The target was a segment of RKP, an E3 ubiquitin-protein ligase from Arabidopsis thaliana. The site comprised strands and loops bearing charged, polar and hydrophobic side chains, and the binder was a 123-residue nanobody. All structures and binding outcomes came from computational modelling, not measurement.

Target sequence: KLHGDLDVSVSQREGISVVHHGVGPPIVGLEEFSICGDIRIVKPPLVLESLALFSSARANACIWKGKWMYEVALETSGIQQLGWATLACPFTDQKGVGDADDSYAFDGRRVSKWNKEAEPYGQSWVAGDVIGCCIDLNCDEIYFYRNGVSLGAAFTGIRKLGPGFGYYPAISLSQGERCELNFGAYPF

Starting nanobody, numbered sequentially rather than by an antibody scheme: QVQLQESGGGLVQAGGSLRLSCTTSAMEFLHYAFSWFRQAPGEEREFVGAISWSGGETDYADSVKGRFTISRDNAKNTFYLQMNSLKTEDTAVYYCAADRNFEYTSPSEYDHWGQGTQVTVSS

The two are predicted to dock like this:
Amino acid sequence: KLHGDLDVSVSQREGISVVHHGVGPPIVGLEEFSICGDIRIVKPPLVLESLALFSSARANACIWKGKWMYEVALETSGIQQLGWATLACPFTDQKGVGDADDSYAFDGRRVSKWNKEAEPYGQSWVAGDVIGCCIDLNCDEIYFYRNGVSLGAAFTGIRKLGPGFGYYPAISLSQGERCELNFGAYPF
Amino acid sequence: QVQLQESGGGLVQAGGSLRLSCTTSAMEFLHYAFSWFRQAPGEEREFVGAISWSGGETDYADSVKGRFTISRDNAKNTFYLQMNSLKTEDTAVYYCAADRNFEYTSPSEYDHWGQGTQVTVSS
């Protein structure tokens, strides 16, 4: 079952402490059939490029407990919205990760965090940066790292979901933006 | 579909003032930077000024600095161009434009445009 046994390891990298839970999760990838917009996908590794003005995608795994992380290696440095969303979060040609109240995003082009509205957060990013996207459902927090250095808690008191419903890794890309996703297939 | 609509154009005497408005629909207004461009007959569209998505930064063409002010009202999904000390050379069709990225001075970078509003400055 996808819901009950999924764990995410956070690797020790550039000053991050890592906790590995030792659970045998399913291999996490992209949910290609629910993509909004138009994303070109190259595998392996998992590289995404938005061909539409604005595109969004989710991973094919959700989490509802524990502490979880994935990484995004930026190949471009424009507007991307990286974070976490529920299955029900609406993605449209105008709305992506962080635009509705059941999704949360960091955007290093605009140096902001998004949950319906923007607030200043984090640091600007450049191509080649690796962004860590973390959720801690024990403490109800979402936080991000840039190249292994914490940017601090972005969101606290995040919306709790019932058993069997959870948050998916999710990203949105402006036209021409490219990134590589690591859901744990490689060491963080 | 995203639509931009300009209003507030008209005829004004040199030295006068006019305020243009640009409203949006079907757009997540908070995500967009907005710009004004203008086009006189027989000329290419020229950059007038821009305001960032947050409203914290503005940029203006040299020909209008000190006379024109751009602002945005996120509650009304509207942005404005206040034009003061108007000159006959300000006569043009004024267009609003929007893009998710920062301000650009080139029209080719913008994906969303209004239909334009005429401003005529008489001597």

Initially, the binder's CDR1 loop met target Gln94 and Lys95 through Glu28, Gln94 through Tyr32, and Asp99, Arg110 and Trp114 through His31. Trp53 in CDR2 lay against target Arg110, Ser112, Trp114 and Ala118, while Arg100 in CDR3 reached target Phe54 and the Gln94 backbone.

With tryptophan in place of Phe102 in CDR3, predicted binding was disfavoured relative to the start. Phenylalanine had only grazed target Arg109, and the new design could not be placed reliably. The larger ring may have been hard to accommodate.

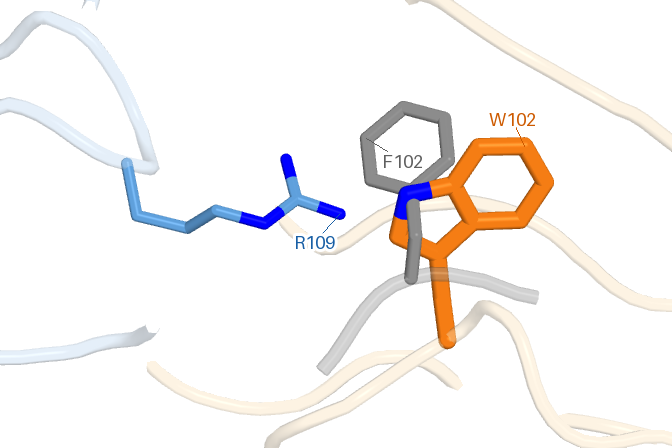
Tryptophan in place of binder Phe102 near target Arg109, with the old side chain gray, the new one orange and target residues blue. These views use one predicted model apiece and draw its polar contacts as dashes; only those that persist from model to model count as bonds in the text.

A design with asparagine in place of Ala26 in CDR1 came out far ahead of the start in the predictions and became the best design so far. Both residues made only marginal contact with target Gln94, so the contacts did not explain the gain.

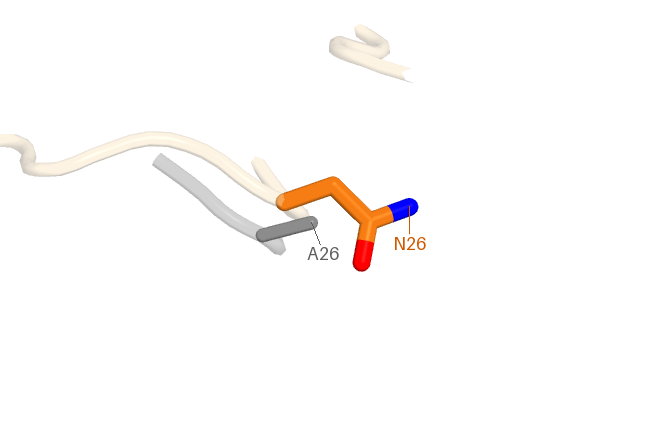
Asparagine in place of binder Ala26, with no target residue close enough to draw.

For tyrosine in place of Trp53 and methionine in place of Arg100, the computed verdict against the best design so far was impairment. Tyrosine kept the tryptophan's partners and added hydrogen bonds to target Ser112 and the Arg110 backbone. Methionine rested on target Ile79, whereas arginine had rested on Phe54. The binder shifted and made new contacts, but lost the Glu28 salt bridge to target Lys95 and the hydrogen bonds from His31 to target Arg110 and Tyr32 to target Gln94. These CDR1 losses may have outweighed the gains.

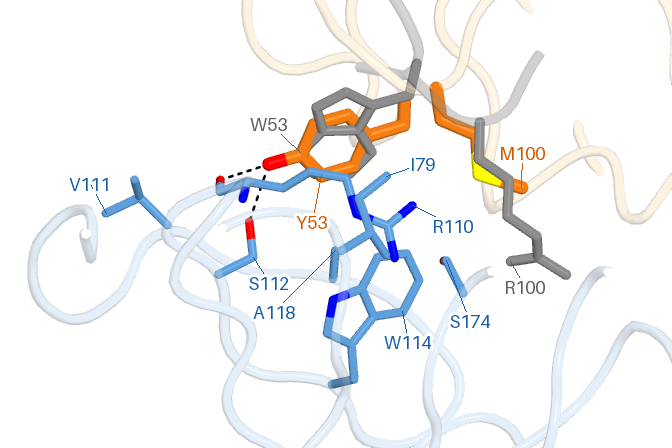
Tyrosine in place of binder Trp53 and methionine in place of Arg100, with target residues including Ile79, Arg110, Ser112 and Trp114.

With phenylalanine in place of Met27 and aspartate in place of Glu28, both in CDR1, the modelled interaction was disfavoured. Position 27 still only skirted target Gln94. Aspartate retained the salt bridge to target Lys95 but no longer packed against it, and its charge sat near target Asp99. Repulsion between the acids may have contributed, despite added contacts elsewhere.

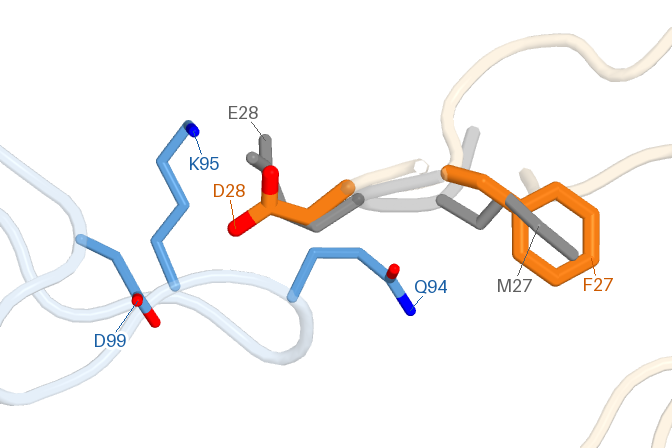
Phenylalanine in place of binder Met27 and aspartate in place of Glu28, with target Gln94, Lys95 and Asp99.

Tryptophan in place of Met27, combined with glutamine in place of Trp53, was predicted to fall far behind the best design so far. No dependable binding arrangement emerged. Removing the broad ring that covered target Arg110, Ser112, Trp114 and Ala118 was a plausible cause, although added bulk at position 27 could also have mattered.

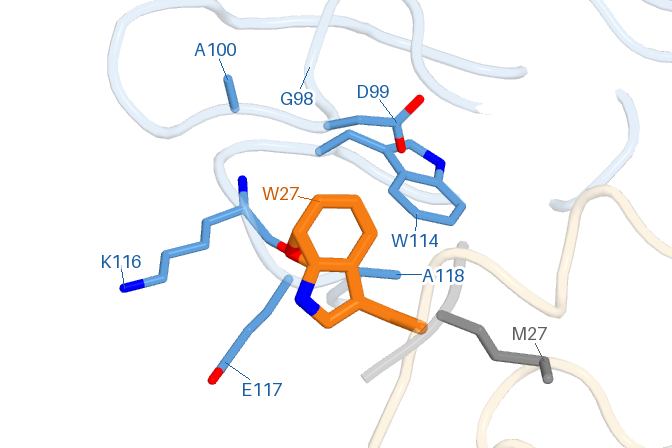
Tryptophan in place of binder Met27, with the old binder overlaid on the new pose and target residues including Asp99, Trp114 and Glu117.

For valine in place of Arg100, the predicted verdict was severe impairment. Arginine had lain against target Phe54, and with valine the binder's position became uncertain. This isolated change suggested that arginine's reach or polar tip was valuable despite the nearby positive charge of target Arg110.

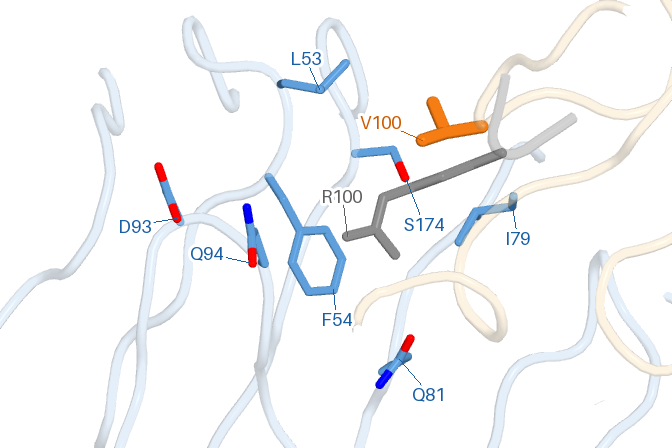
Valine in place of binder Arg100, with target residues including Phe54, Ile79, Gln81 and Gln94.

With leucine in place of Met27, predicted binding was essentially unaffected, and methionine was retained. Both flexible, hydrophobic side chains merely brushed target Gln94, consistent with a small direct role at the interface.

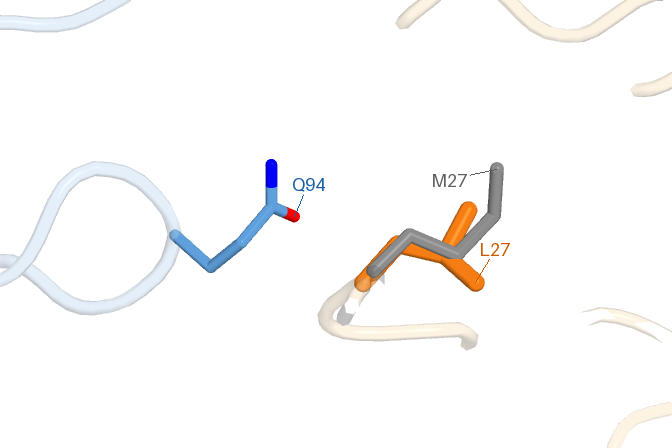
Leucine in place of binder Met27, beside target Gln94.

A design with tyrosine in place of His112 in CDR3 came out ahead in the modelling and was carried forward. Histidine had lightly touched target Leu53, and tyrosine lightly touched both Leu53 and Gln94. The larger ring may have fitted this edge better, although such faint contacts offered little evidence.

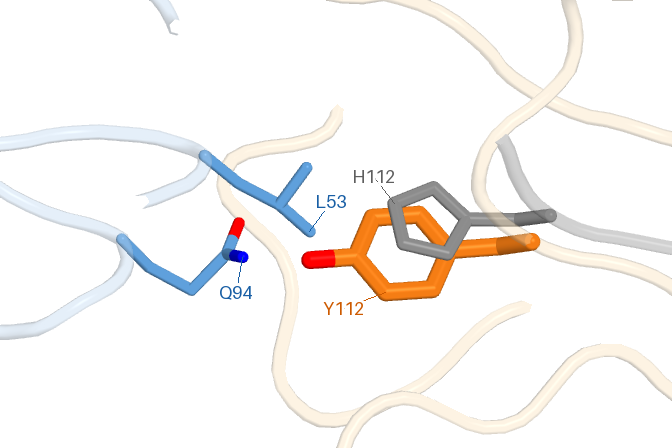
Tyrosine in place of binder His112, with target Leu53 and Gln94.

For methionine in place of both Asn101 and Asp111 in CDR3, the computed verdict was a large impairment. Met101 packed against target Ile79 and Arg109, where asparagine had scarcely reached Ile79, and Met111 kept the aspartate's contact with target Leu53. However, binder Glu28 lost its salt bridge to target Lys95, and binder His31 its packing against target Arg110. Extra hydrophobic contact apparently did not compensate.

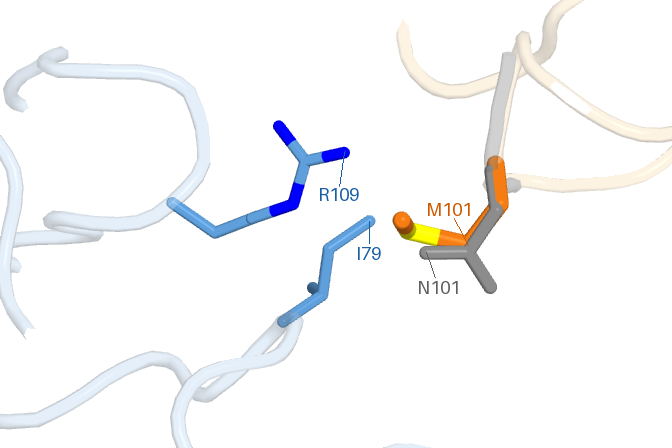
Methionine in place of binder Asn101, with target Ile79 and Arg109.

With glutamate in place of His31 and tyrosine in place of Asn101, predicted binding was strongly disfavoured. The complex could not be modelled with confidence. Histidine had hydrogen-bonded to target Asp99 and Arg110 while lying against Trp114. An acid there might have repelled Asp99, but its effect could not be separated from that of the bulky tyrosine.

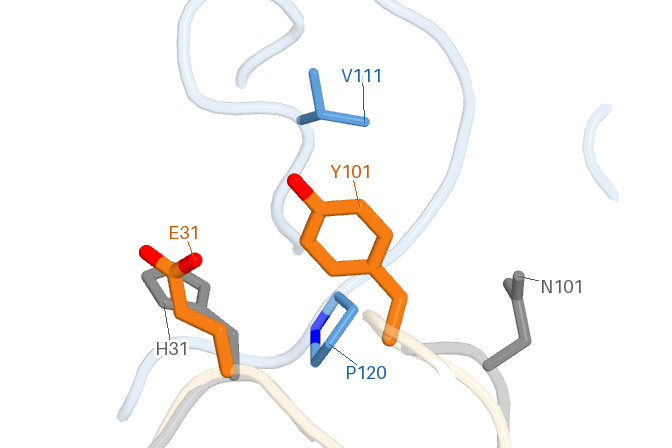
Glutamate in place of binder His31 and tyrosine in place of Asn101, with the old binder overlaid on the new pose and target Val111 and Pro120.

Glycine in place of Asn101, together with leucine in place of Phe102, was predicted to come out ahead, and both changes joined the best design so far. Leucine settled against target Ile79 and Arg109, whereas phenylalanine had held no steady contact. Glycine only grazed target Ile79 and Arg110. Binder Arg100 gained a hydrogen bond to target Gln81 and a salt bridge to Asp99, although binder Glu103 lost its salt bridge to target Arg109, and binder His31 its packing against target Arg110. Glycine's flexibility may have helped seat both neighbours, but neither change was tested alone.

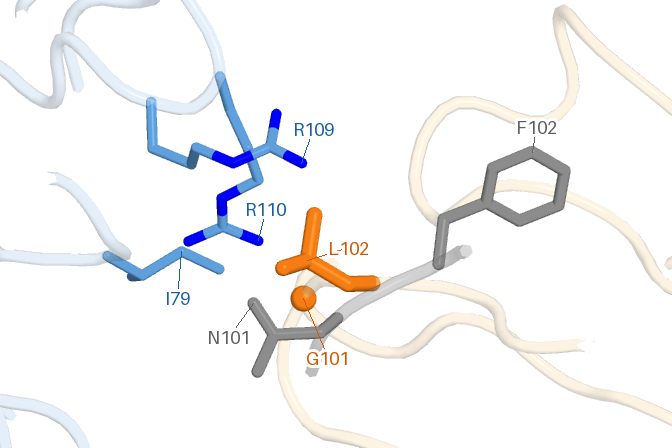
Glycine in place of binder Asn101 and leucine in place of Phe102, with target Ile79, Arg109 and Arg110.

For glutamine in place of Asn26, the modelled verdict was no appreciable change, so asparagine stayed. Either amide made only glancing contact with target Gln94. Added packing of binder Leu30 against target Glu117, and binder His31 against target Arg110, brought no evident benefit.

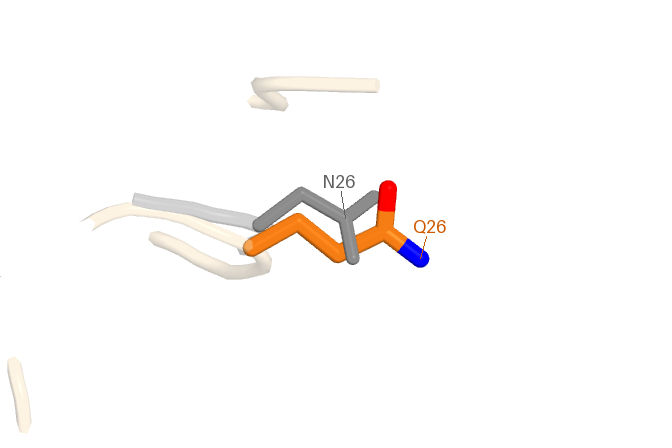
Glutamine in place of binder Asn26, with no target residue near enough to show.

With aspartate in place of His31 and tyrosine in place of Arg100, the predicted interaction was heavily disfavoured. No reliable placement was found. Both original residues had bonded to target Asp99, so adding an acid while removing a positive charge probably suited this patch poorly.

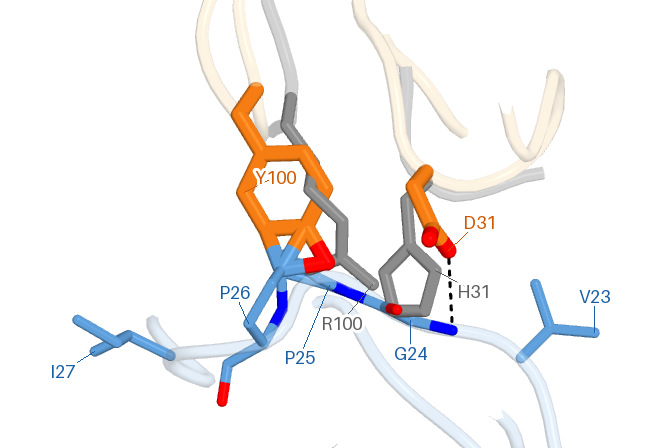
Aspartate in place of binder His31 and tyrosine in place of Arg100, with the old binder overlaid on the new pose and target Val23 through Ile27.

A design with asparagine in place of Met27 and phenylalanine in place of Tyr112 was computed to lie far behind the best design so far. Phenylalanine preserved the packing that tyrosine now made against target Leu53, and position 27 brushed target Lys95 instead of Gln94. Binder Gln1 gained contacts, but target Gln94 lost its backbone hydrogen bond with binder Glu28 and its packing with binder Tyr32. Glu28 also approached the like charge of target Asp99. A disturbed CDR1 was a possible explanation, though neither change could be singled out.

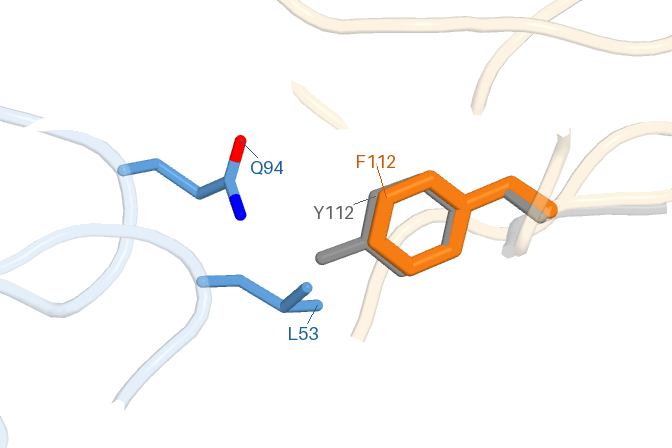
Phenylalanine in place of binder Tyr112, with target Leu53 and Gln94.

The best design overall carried Asn26, Gly101, Leu102 and Tyr112. It was predicted to bind far better than the start, with a confidently modelled interface.

Final sequence: QVQLQESGGGLVQAGGSLRLSCTTSNMEFLHYAFSWFRQAPGEEREFVGAISWSGGETDYADSVKGRFTISRDNAKNTFYLQMNSLKTEDTAVYYCAADRGLEYTSPSEYDYWGQGTQVTVSS

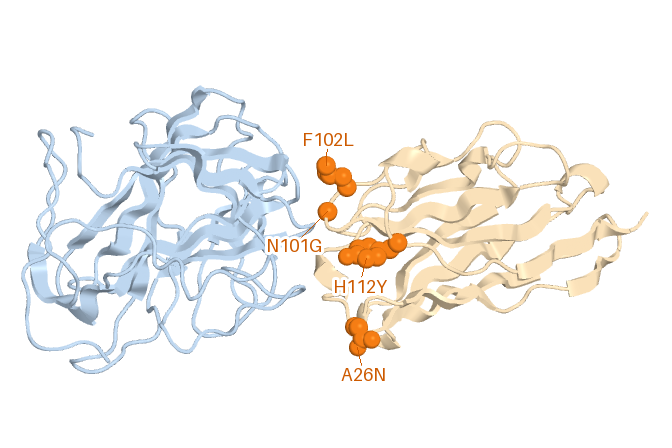
The final complex, with the target pale blue, the binder pale orange and side chains differing from the start as orange spheres.

The predictions favoured a binder with a polar core: glutamate at 28 for target Gln94 and Lys95, histidine at 31 for target Asp99 and Arg110, tyrosine at 32 for target Gln94, and arginine at 100 for target Phe54, Gln81 and Asp99. Around it, they favoured tryptophan at 53 against target Trp114 and its neighbours, glycine and leucine together at 101 and 102 beside target Ile79 and Arg109, and tyrosine at 112 alongside Asp111 against target Leu53. An amide side chain suited binder position 26, and methionine or leucine suited 27. The predictions argued against replacing Arg100 or enlarging position 102 to tryptophan. On the weaker evidence of paired changes, they also argued against acids at 31, a shorter acid at 28, bulk at 101 and smaller residues at 53, and against new contacts gained at the expense of CDR1's polar bonds.